Biochemist: The target is a rhodanese-like domain-containing protein from Actinomycetota: MPSIFDSDDIEVSPEQTAKALTDGSAQVIDVREQYEWDAGRIEGTTHIELERLAANAATIDRDKPVIFHCRLGARSAMAAQAFRASGYDAYSMAGGIQLWDDQRRPLIPENGTVADH

The starting nanobody, numbered sequentially, is: QLQLVETGGGLVKPGGSLRLSCVVSGFTSSYDLMAWVRQAPGKELEWVSSIVWGDGTTYYEDSVKGRFTISTDNAKNTLYLQMSSLKPEDTAVYYCARISVLFLRSVGGVDHWGQGTQVTVSS

The two are predicted to dock like this:
């Protein structure tokens, strides 16, 4: 696809992720811990905690781009690298949900927040 | 090329504290999942704790929760394990390790090892 996934770059922006959620061009997976998800999340994302990701890999469509995200981008970058090694078309959202929130992009629930450690 | 060097082990009485250090050199990645792994005499290797370098997310084996704290100092490229309320069963050689993100609570995910530092907890 020549769209938002034309680059070899493993990172995609929050803007690119938002477009991918809107047009359905990627599956977006939040790899944060349960308490982080409970505090606030991006609508349309799937939650799979990082430590459960390998066990749940079969639920991720190999024929569709997958964007991982976490709080700041570190966990998701490692997840994307590991999934690329297994043949997935995998990306990481740069700056994580923290950057998403800093850009004033929506969270759910309406008063949701980005949890700290 | 990645090198991991542990220090800080020693002999301590039950209830005591130690801080282990691991100096990391030869990094080839912006982000790594680092861990402490231990082996008691005659026992299998046991994963103790992991930390996501860069965002500080931590994971602990149940038996050390509340007693051990893993941390990093990015300026010094150093990984720490602060151990408190030490028990005789914590006696082991402790290894600094890099571990695969997909197996972050398992010794099977370790792809680089340090040389180890001995911790002995004895009366």

Structural biologist: All structures and binding effects here are computed, with no experimental measurements behind them.

Biochemist: The first trial changes the binder's isoleucine 99 to methionine and valine 101 to isoleucine, both in CDR3. What happens?

Structural biologist: Ile99 has no stable target contact, while Val101 rests against target Leu50 and Met78. The pair ranks worse and yields no reliable pose. Space around position 101 may be tight, though either replacement could be responsible. The starting design remains the template, our best so far.

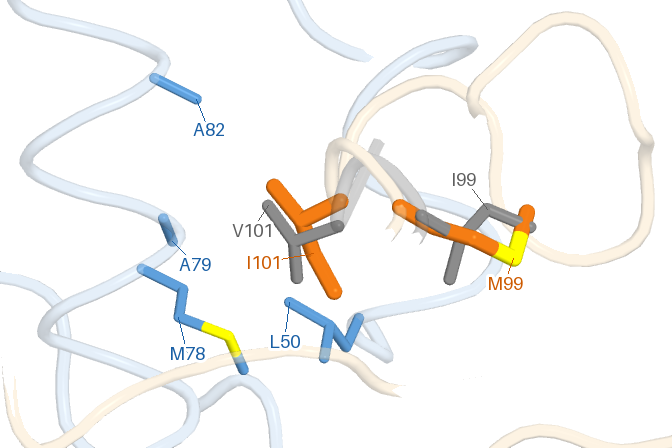
Isoleucine 99 to methionine and valine 101 to isoleucine near target Leu50 and Met78, with old side chains gray, new ones orange and target residues blue. Throughout, dashed lines are the polar contacts of just the one model drawn; the text goes by what most predictions agree on, which may be fewer bonds.

Biochemist: What about tyrosine 31 to alanine in CDR1, with valine 52 to isoleucine in CDR2?

Structural biologist: Tyr31 covers the target's helical Ala74, Ala77 and Met78, and Val52 meets its Arg75 and Met78. The pair is predicted to weaken binding. The new pose is uncertain, but alanine probably leaves that nonpolar patch uncovered.

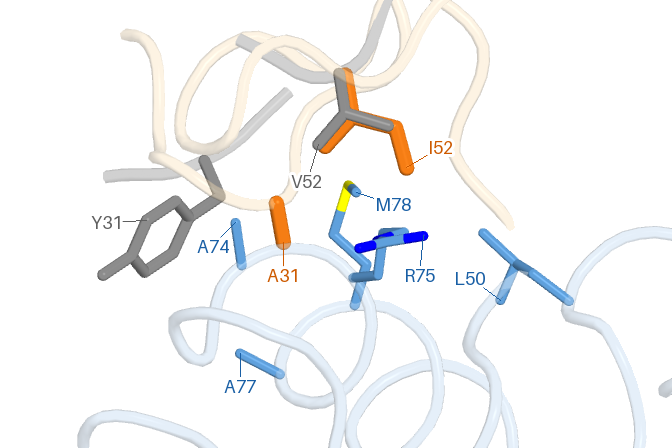
Tyrosine 31 to alanine and valine 52 to isoleucine near target Ala74, Arg75 and Met78.

Biochemist: And glycine 54 to arginine with leucine 104 to histidine?

Structural biologist: Gly54 in CDR2 grazes target Leu72, and Leu104 in CDR3 lies against target Leu50 and Glu51. This is a poorer predicted binder, with no dependable pose. Polar side chains may suit those target leucines badly.

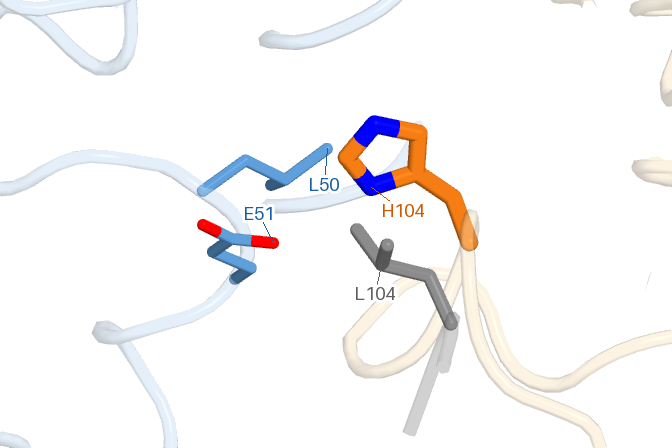
Leucine 104 to histidine near target Leu50 and Glu51.

Biochemist: Tyrosine 31 to tryptophan and valine 101 to leucine?

Structural biologist: Both original residues touch target Met78. Enlarging them is computed to be unfavorable. Crowding is plausible, though the new contacts are unresolved.

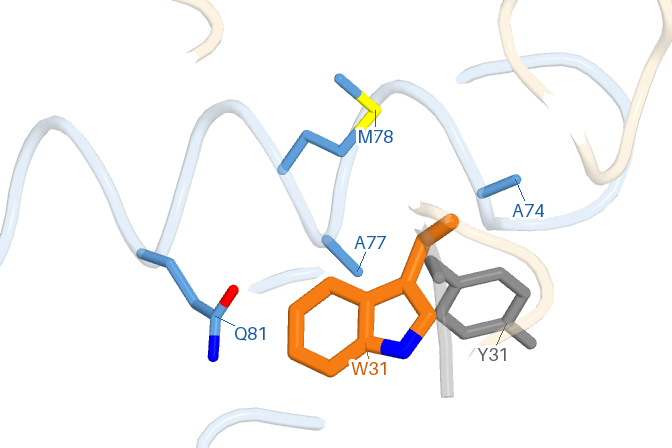
Tyrosine 31 to tryptophan near target Ala74, Ala77 and Met78.

Biochemist: How do aspartate 55 to asparagine and leucine 102 to phenylalanine fare?

Structural biologist: Asp55 in CDR2 makes a salt bridge with target Arg75 and a backbone hydrogen bond with Arg71. Leu102 in CDR3 touches target Ala54 and Ala82. The variant ranks worse and cannot be placed confidently. Lost charge or added bulk could explain it.

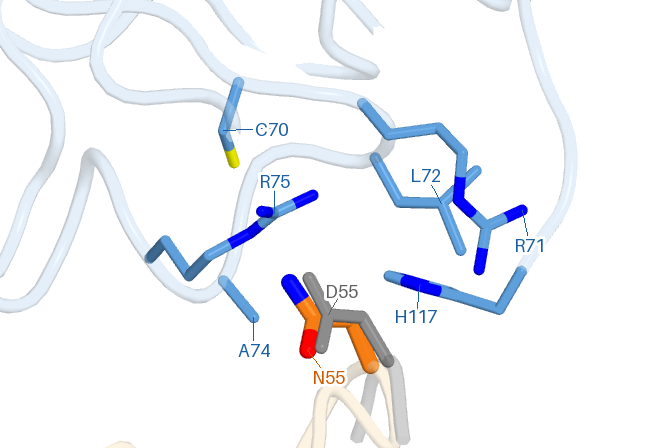
Aspartate 55 to asparagine near target Arg71 and Arg75.

Biochemist: Tyrosine 31 to arginine with arginine 105 to aspartate?

Structural biologist: Tyr31 covers the nonpolar patch, and Arg105 in CDR3 pairs with target Glu51. These replacements are predicted to weaken binding. No clear pose emerges, but aspartate might repel Glu51, and the patch probably disfavors a charge.

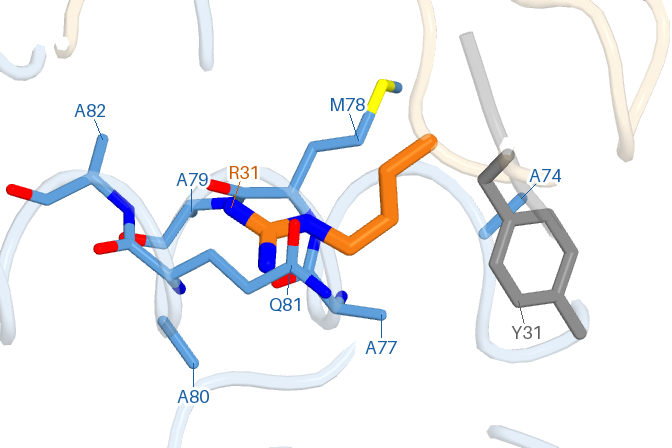
Tyrosine 31 to arginine near target Ala74, Ala77 and Met78.

Biochemist: What does serine 100 to histidine do?

Structural biologist: Ser100, in CDR3, has no consistent target contact. The replacement ranks better and enters the template. His100 only brushes target Ala82, while binder Leu102 gains contact with target Phe83 and binder Val52 loses target Met78. The benefit may come indirectly, through the loop's shape.

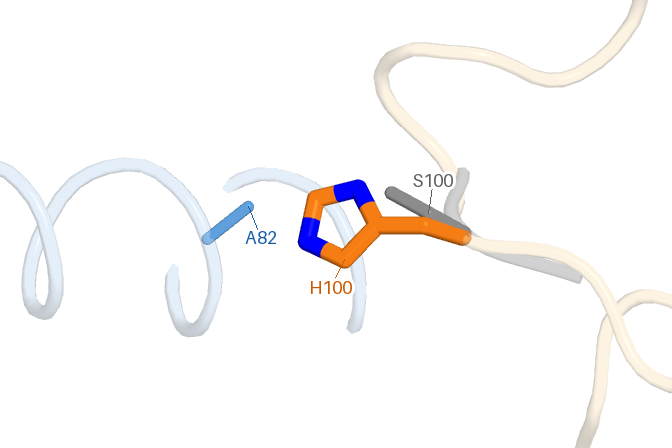
Serine 100 to histidine near target Ala82.

Biochemist: Next, aspartate 32 to methionine and tyrosine 59 to aspartate?

Structural biologist: Asp32 in CDR1 skims target Met78. Tyr59 in CDR2 hydrogen-bonds to target Glu33 and leans on Glu51. This is a far poorer predicted binder, without a settled pose. An acid facing two glutamates would probably be repelled.

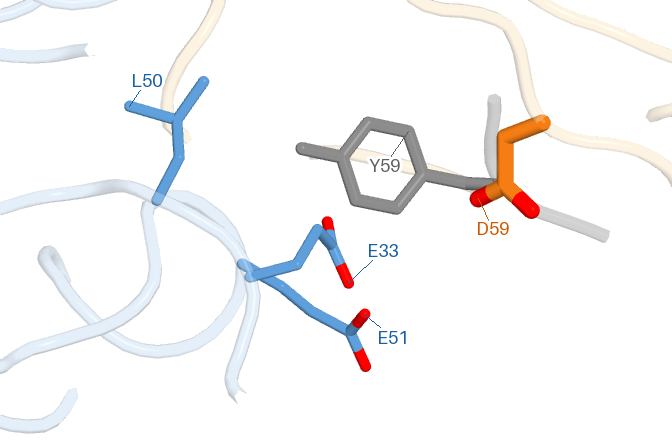
Tyrosine 59 to aspartate near target Glu33 and Glu51.

Biochemist: And aspartate 55 to tyrosine with tyrosine 59 to lysine?

Structural biologist: Asp55 pairs with target Arg75, and Tyr59 bonds to target Glu33. The combination ranks far worse. Its geometry is uncertain, but tyrosine cannot keep the salt bridge, and lysine may substitute poorly for a ring despite its complementary charge.

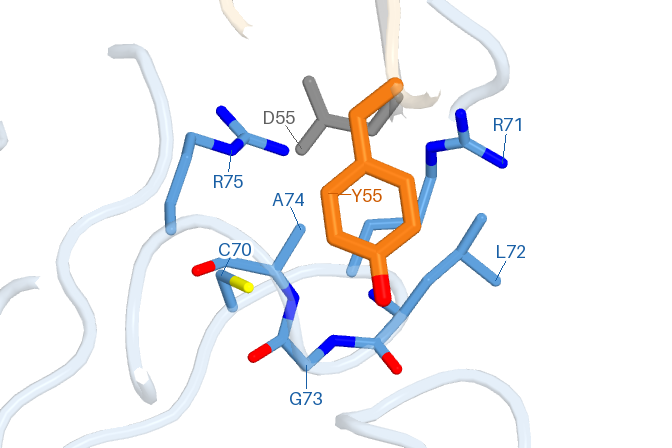
Aspartate 55 to tyrosine near target Arg71 and Arg75.

Biochemist: How about aspartate 32 to isoleucine and aspartate 55 to glutamate?

Structural biologist: Asp32 lightly touches target Met78, while Asp55 engages target Arg71 and Arg75. The pair is predicted to strengthen binding, and both carry forward. Ile32 still only skims Met78, but Glu55 forms salt bridges with both arginines, touches target Ala74 and hydrogen-bonds to target His117. Binder Val52 regains Met78, and binder Phe103 meets target Ala54. Glutamate's longer reach may help, although its effect is not isolated.

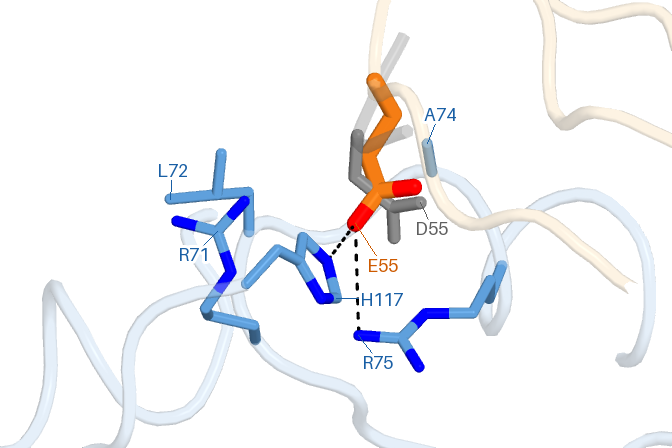
Aspartate 55 to glutamate near target Arg71, Arg75 and His117.

Biochemist: Then glutamate 55 to serine and tyrosine 59 to arginine?

Structural biologist: Glu55 holds that polar network, while Tyr59 now only grazes target Glu33, Leu50, Glu51 and Arg75. The change is computed to be highly unfavorable, leaving no trustworthy pose. Serine lacks glutamate's charge and reach, and arginine might be repelled by Arg75.

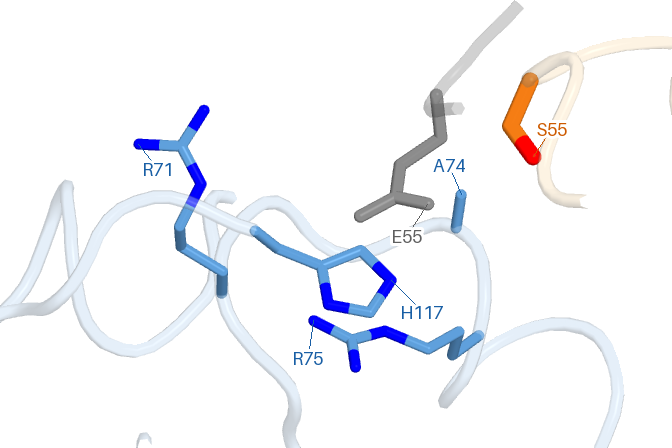
Glutamate 55 to serine near target Arg71, Arg75 and His117.

Biochemist: Isoleucine 32 to tyrosine with threonine 58 to alanine?

Structural biologist: Ile32 just reaches target Met78, and Thr58 in CDR2 has no lasting target contact. This is a better predicted binder and becomes the template. Neither new residue adds contacts, so the cause is unclear. Elsewhere, binder Leu33, Thr57 and Tyr59 settle against target Met78, Glu33 and Glu51, respectively. Binder Glu55 loses its bridge to target Arg71, and binder Phe103 leaves target Ala54.

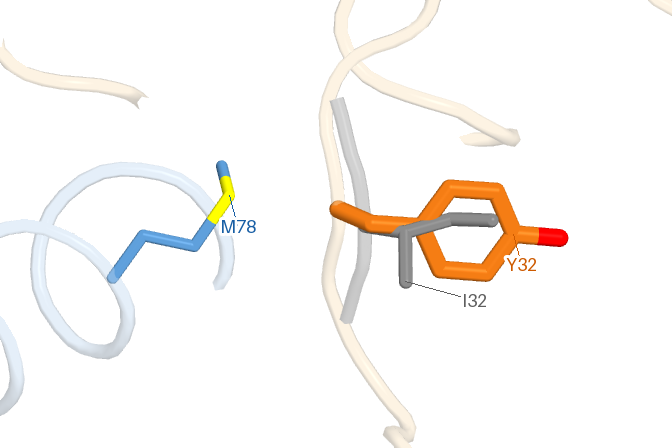
Isoleucine 32 to tyrosine near target Met78.

Biochemist: What follows from tyrosine 32 to valine and tyrosine 59 to lysine?

Structural biologist: Tyr32 brushes target Met78, and Tyr59 contacts target Glu33 and Glu51. The variant ranks far worse, with its placement unresolved. Losing Tyr59 is the likelier cause, since every large drop so far shares that change.

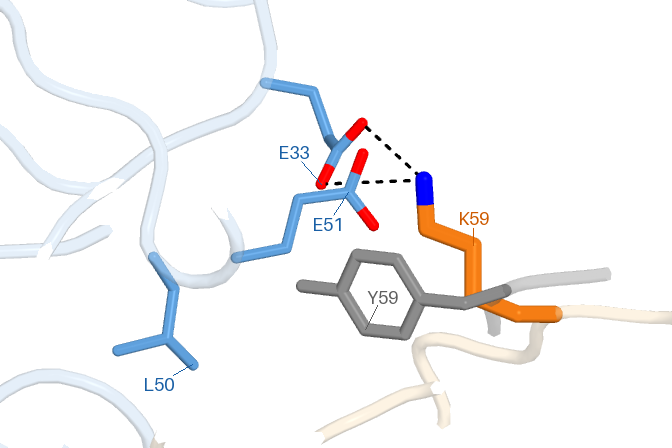
Tyrosine 59 to lysine near target Glu33 and Glu51.

Biochemist: And tyrosine 31 to arginine on its own?

Structural biologist: Tyr31 still covers target Ala74, Ala77 and Met78. The replacement is predicted to weaken binding. Arg31 keeps only a glancing contact with Met78, and binder Leu102 loses target Leu53. This suggests the ring's broad nonpolar contact matters.

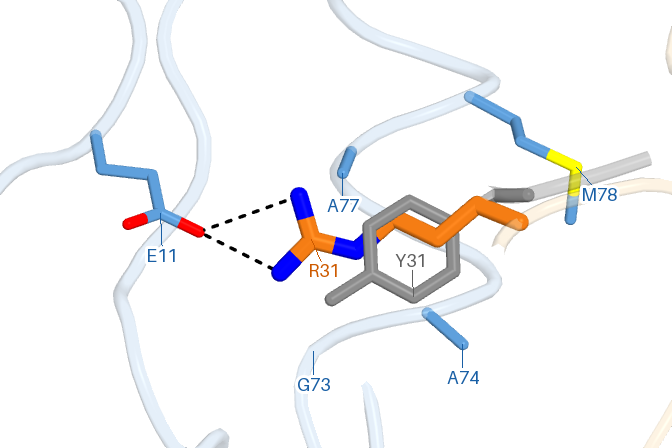
Tyrosine 31 to arginine near target Ala74, Ala77 and Met78.

Biochemist: Leucine 104 to tyrosine?

Structural biologist: Leu104 sits against target Leu50 and Glu51. Tyrosine there is computed to be unfavorable. It keeps both partners, but other contacts shift: some form, while binder Glu55 loses its hydrogen bond to target His117 and binder Val52 leaves target Met78. The larger ring may disturb how the nanobody sits.

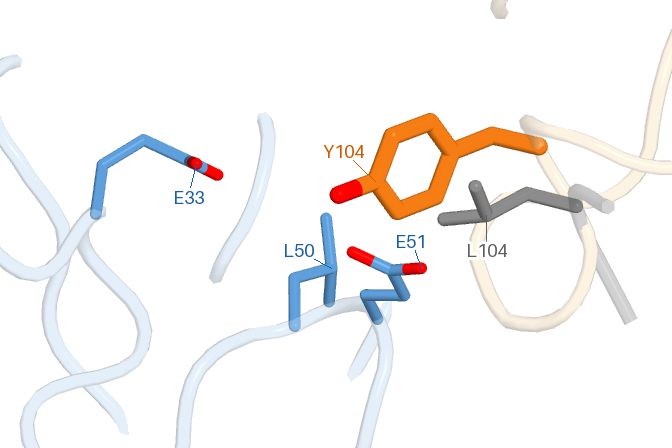
Leucine 104 to tyrosine near target Leu50 and Glu51.

Biochemist: What if tyrosine 31 to arginine comes with glutamate 55 to tyrosine?

Structural biologist: Tyr31 lies on the helical patch, and Glu55 bonds to target Arg75 and His117. The result is a far poorer predicted binder with no convincing pose. The drop exceeds that for Arg31 alone, plausibly because the salt bridge goes too.

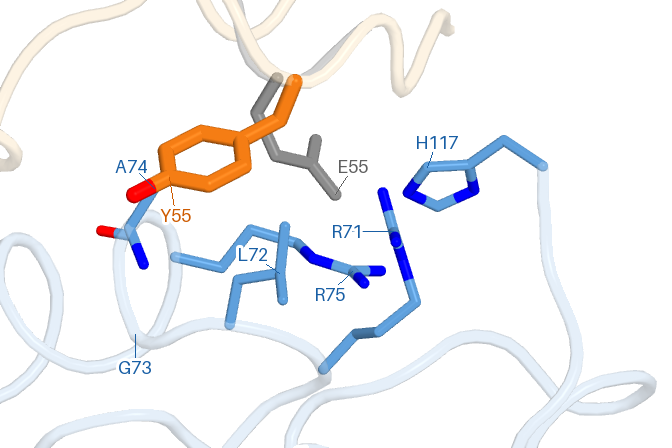
Glutamate 55 to tyrosine near target Arg75 and His117.

Biochemist: Tyrosine 59 to glutamine and arginine 105 to lysine?

Structural biologist: Tyr59 bonds to target Glu33, and both residues contact target Glu51. The pair is predicted to weaken binding greatly. The new contacts are uncertain, but retaining polarity and charge seems insufficient without the original shapes.

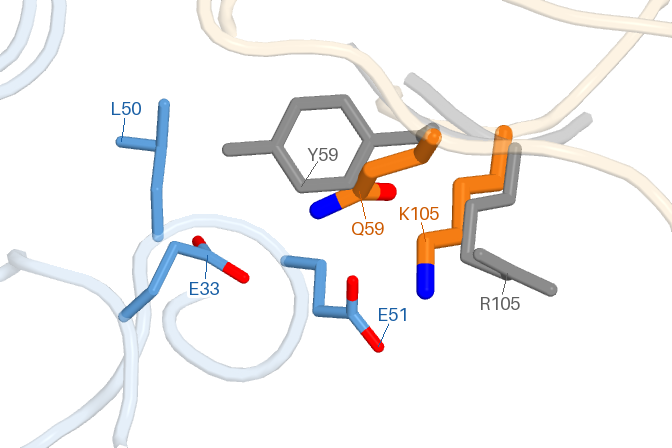
Tyrosine 59 to glutamine and arginine 105 to lysine near target Glu33 and Glu51.

Biochemist: And tyrosine 31 to leucine with glutamate 55 to phenylalanine?

Structural biologist: Tyr31 contacts target Ala74, Ala77 and Met78, and Glu55 contacts target Ala74, Arg75 and His117. This ranks far worse. Leu31 moves to target Gln81 and Ala82, while Phe55 keeps only Ala74. Despite some new contacts, binder Thr57 and Tyr59 lose their hydrogen bonds to target His117 and Glu33, suggesting that the interface slips.

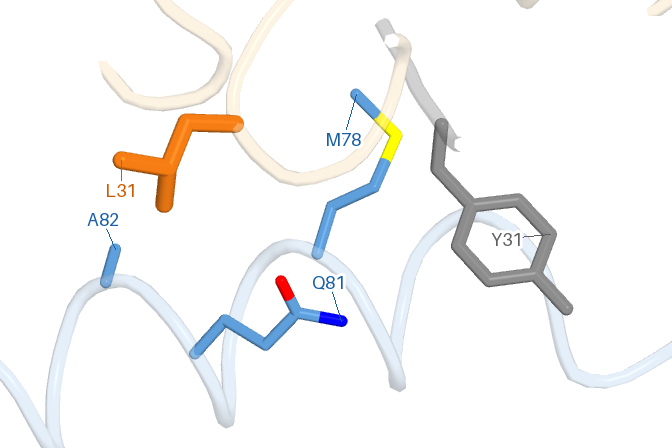
Tyrosine 31 to leucine near target Met78, Gln81 and Ala82.

Biochemist: Which design is best overall?

Structural biologist: It combines aspartate 32 to tyrosine, aspartate 55 to glutamate, threonine 58 to alanine and serine 100 to histidine. It ranks far better than the start, with moderate confidence in its predicted interface: QLQLVETGGGLVKPGGSLRLSCVVSGFTSSYYLMAWVRQAPGKELEWVSSIVWGEGTAYYEDSVKGRFTISTDNAKNTLYLQMSSLKPEDTAVYYCARIHVLFLRSVGGVDHWGQGTQVTVSS

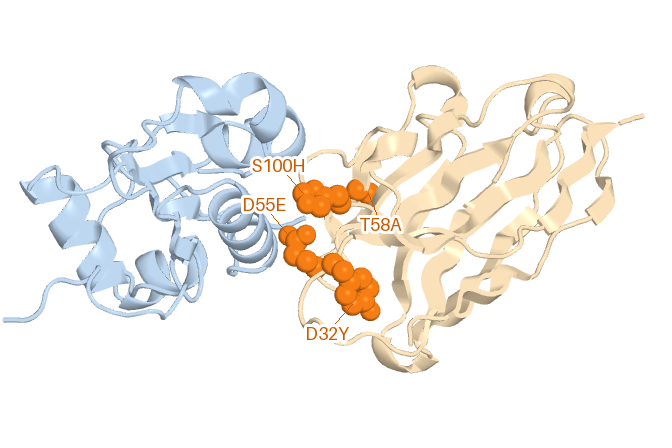
The final complex, with the target pale blue, the binder pale orange and side chains differing from the start as orange spheres.

Biochemist: So what does this target want from a binder?

Structural biologist: The predictions favor nonpolar cover for its helices. Binder Tyr31 lies over target Ala74, Ala77 and Met78, with binder Leu33, Val52 and Val101 also around Met78. Binder Leu102 meets target Leu53, Ala82 and Phe83, and binder Leu104 meets target Leu50.

For the polar contacts, they favor glutamate at binder position 55 and threonine at 57, facing target Arg75 and His117, plus tyrosine at 59 and arginine at 105, facing target Glu33 and Glu51. Peripheral binder positions 32, 58 and 100 offer room for change.

They disfavor arginine at 31 and tyrosine at 104. Removing the acid at 55, replacing Tyr59 or enlarging the other aliphatic contacts also looks costly, though that evidence comes from paired replacements.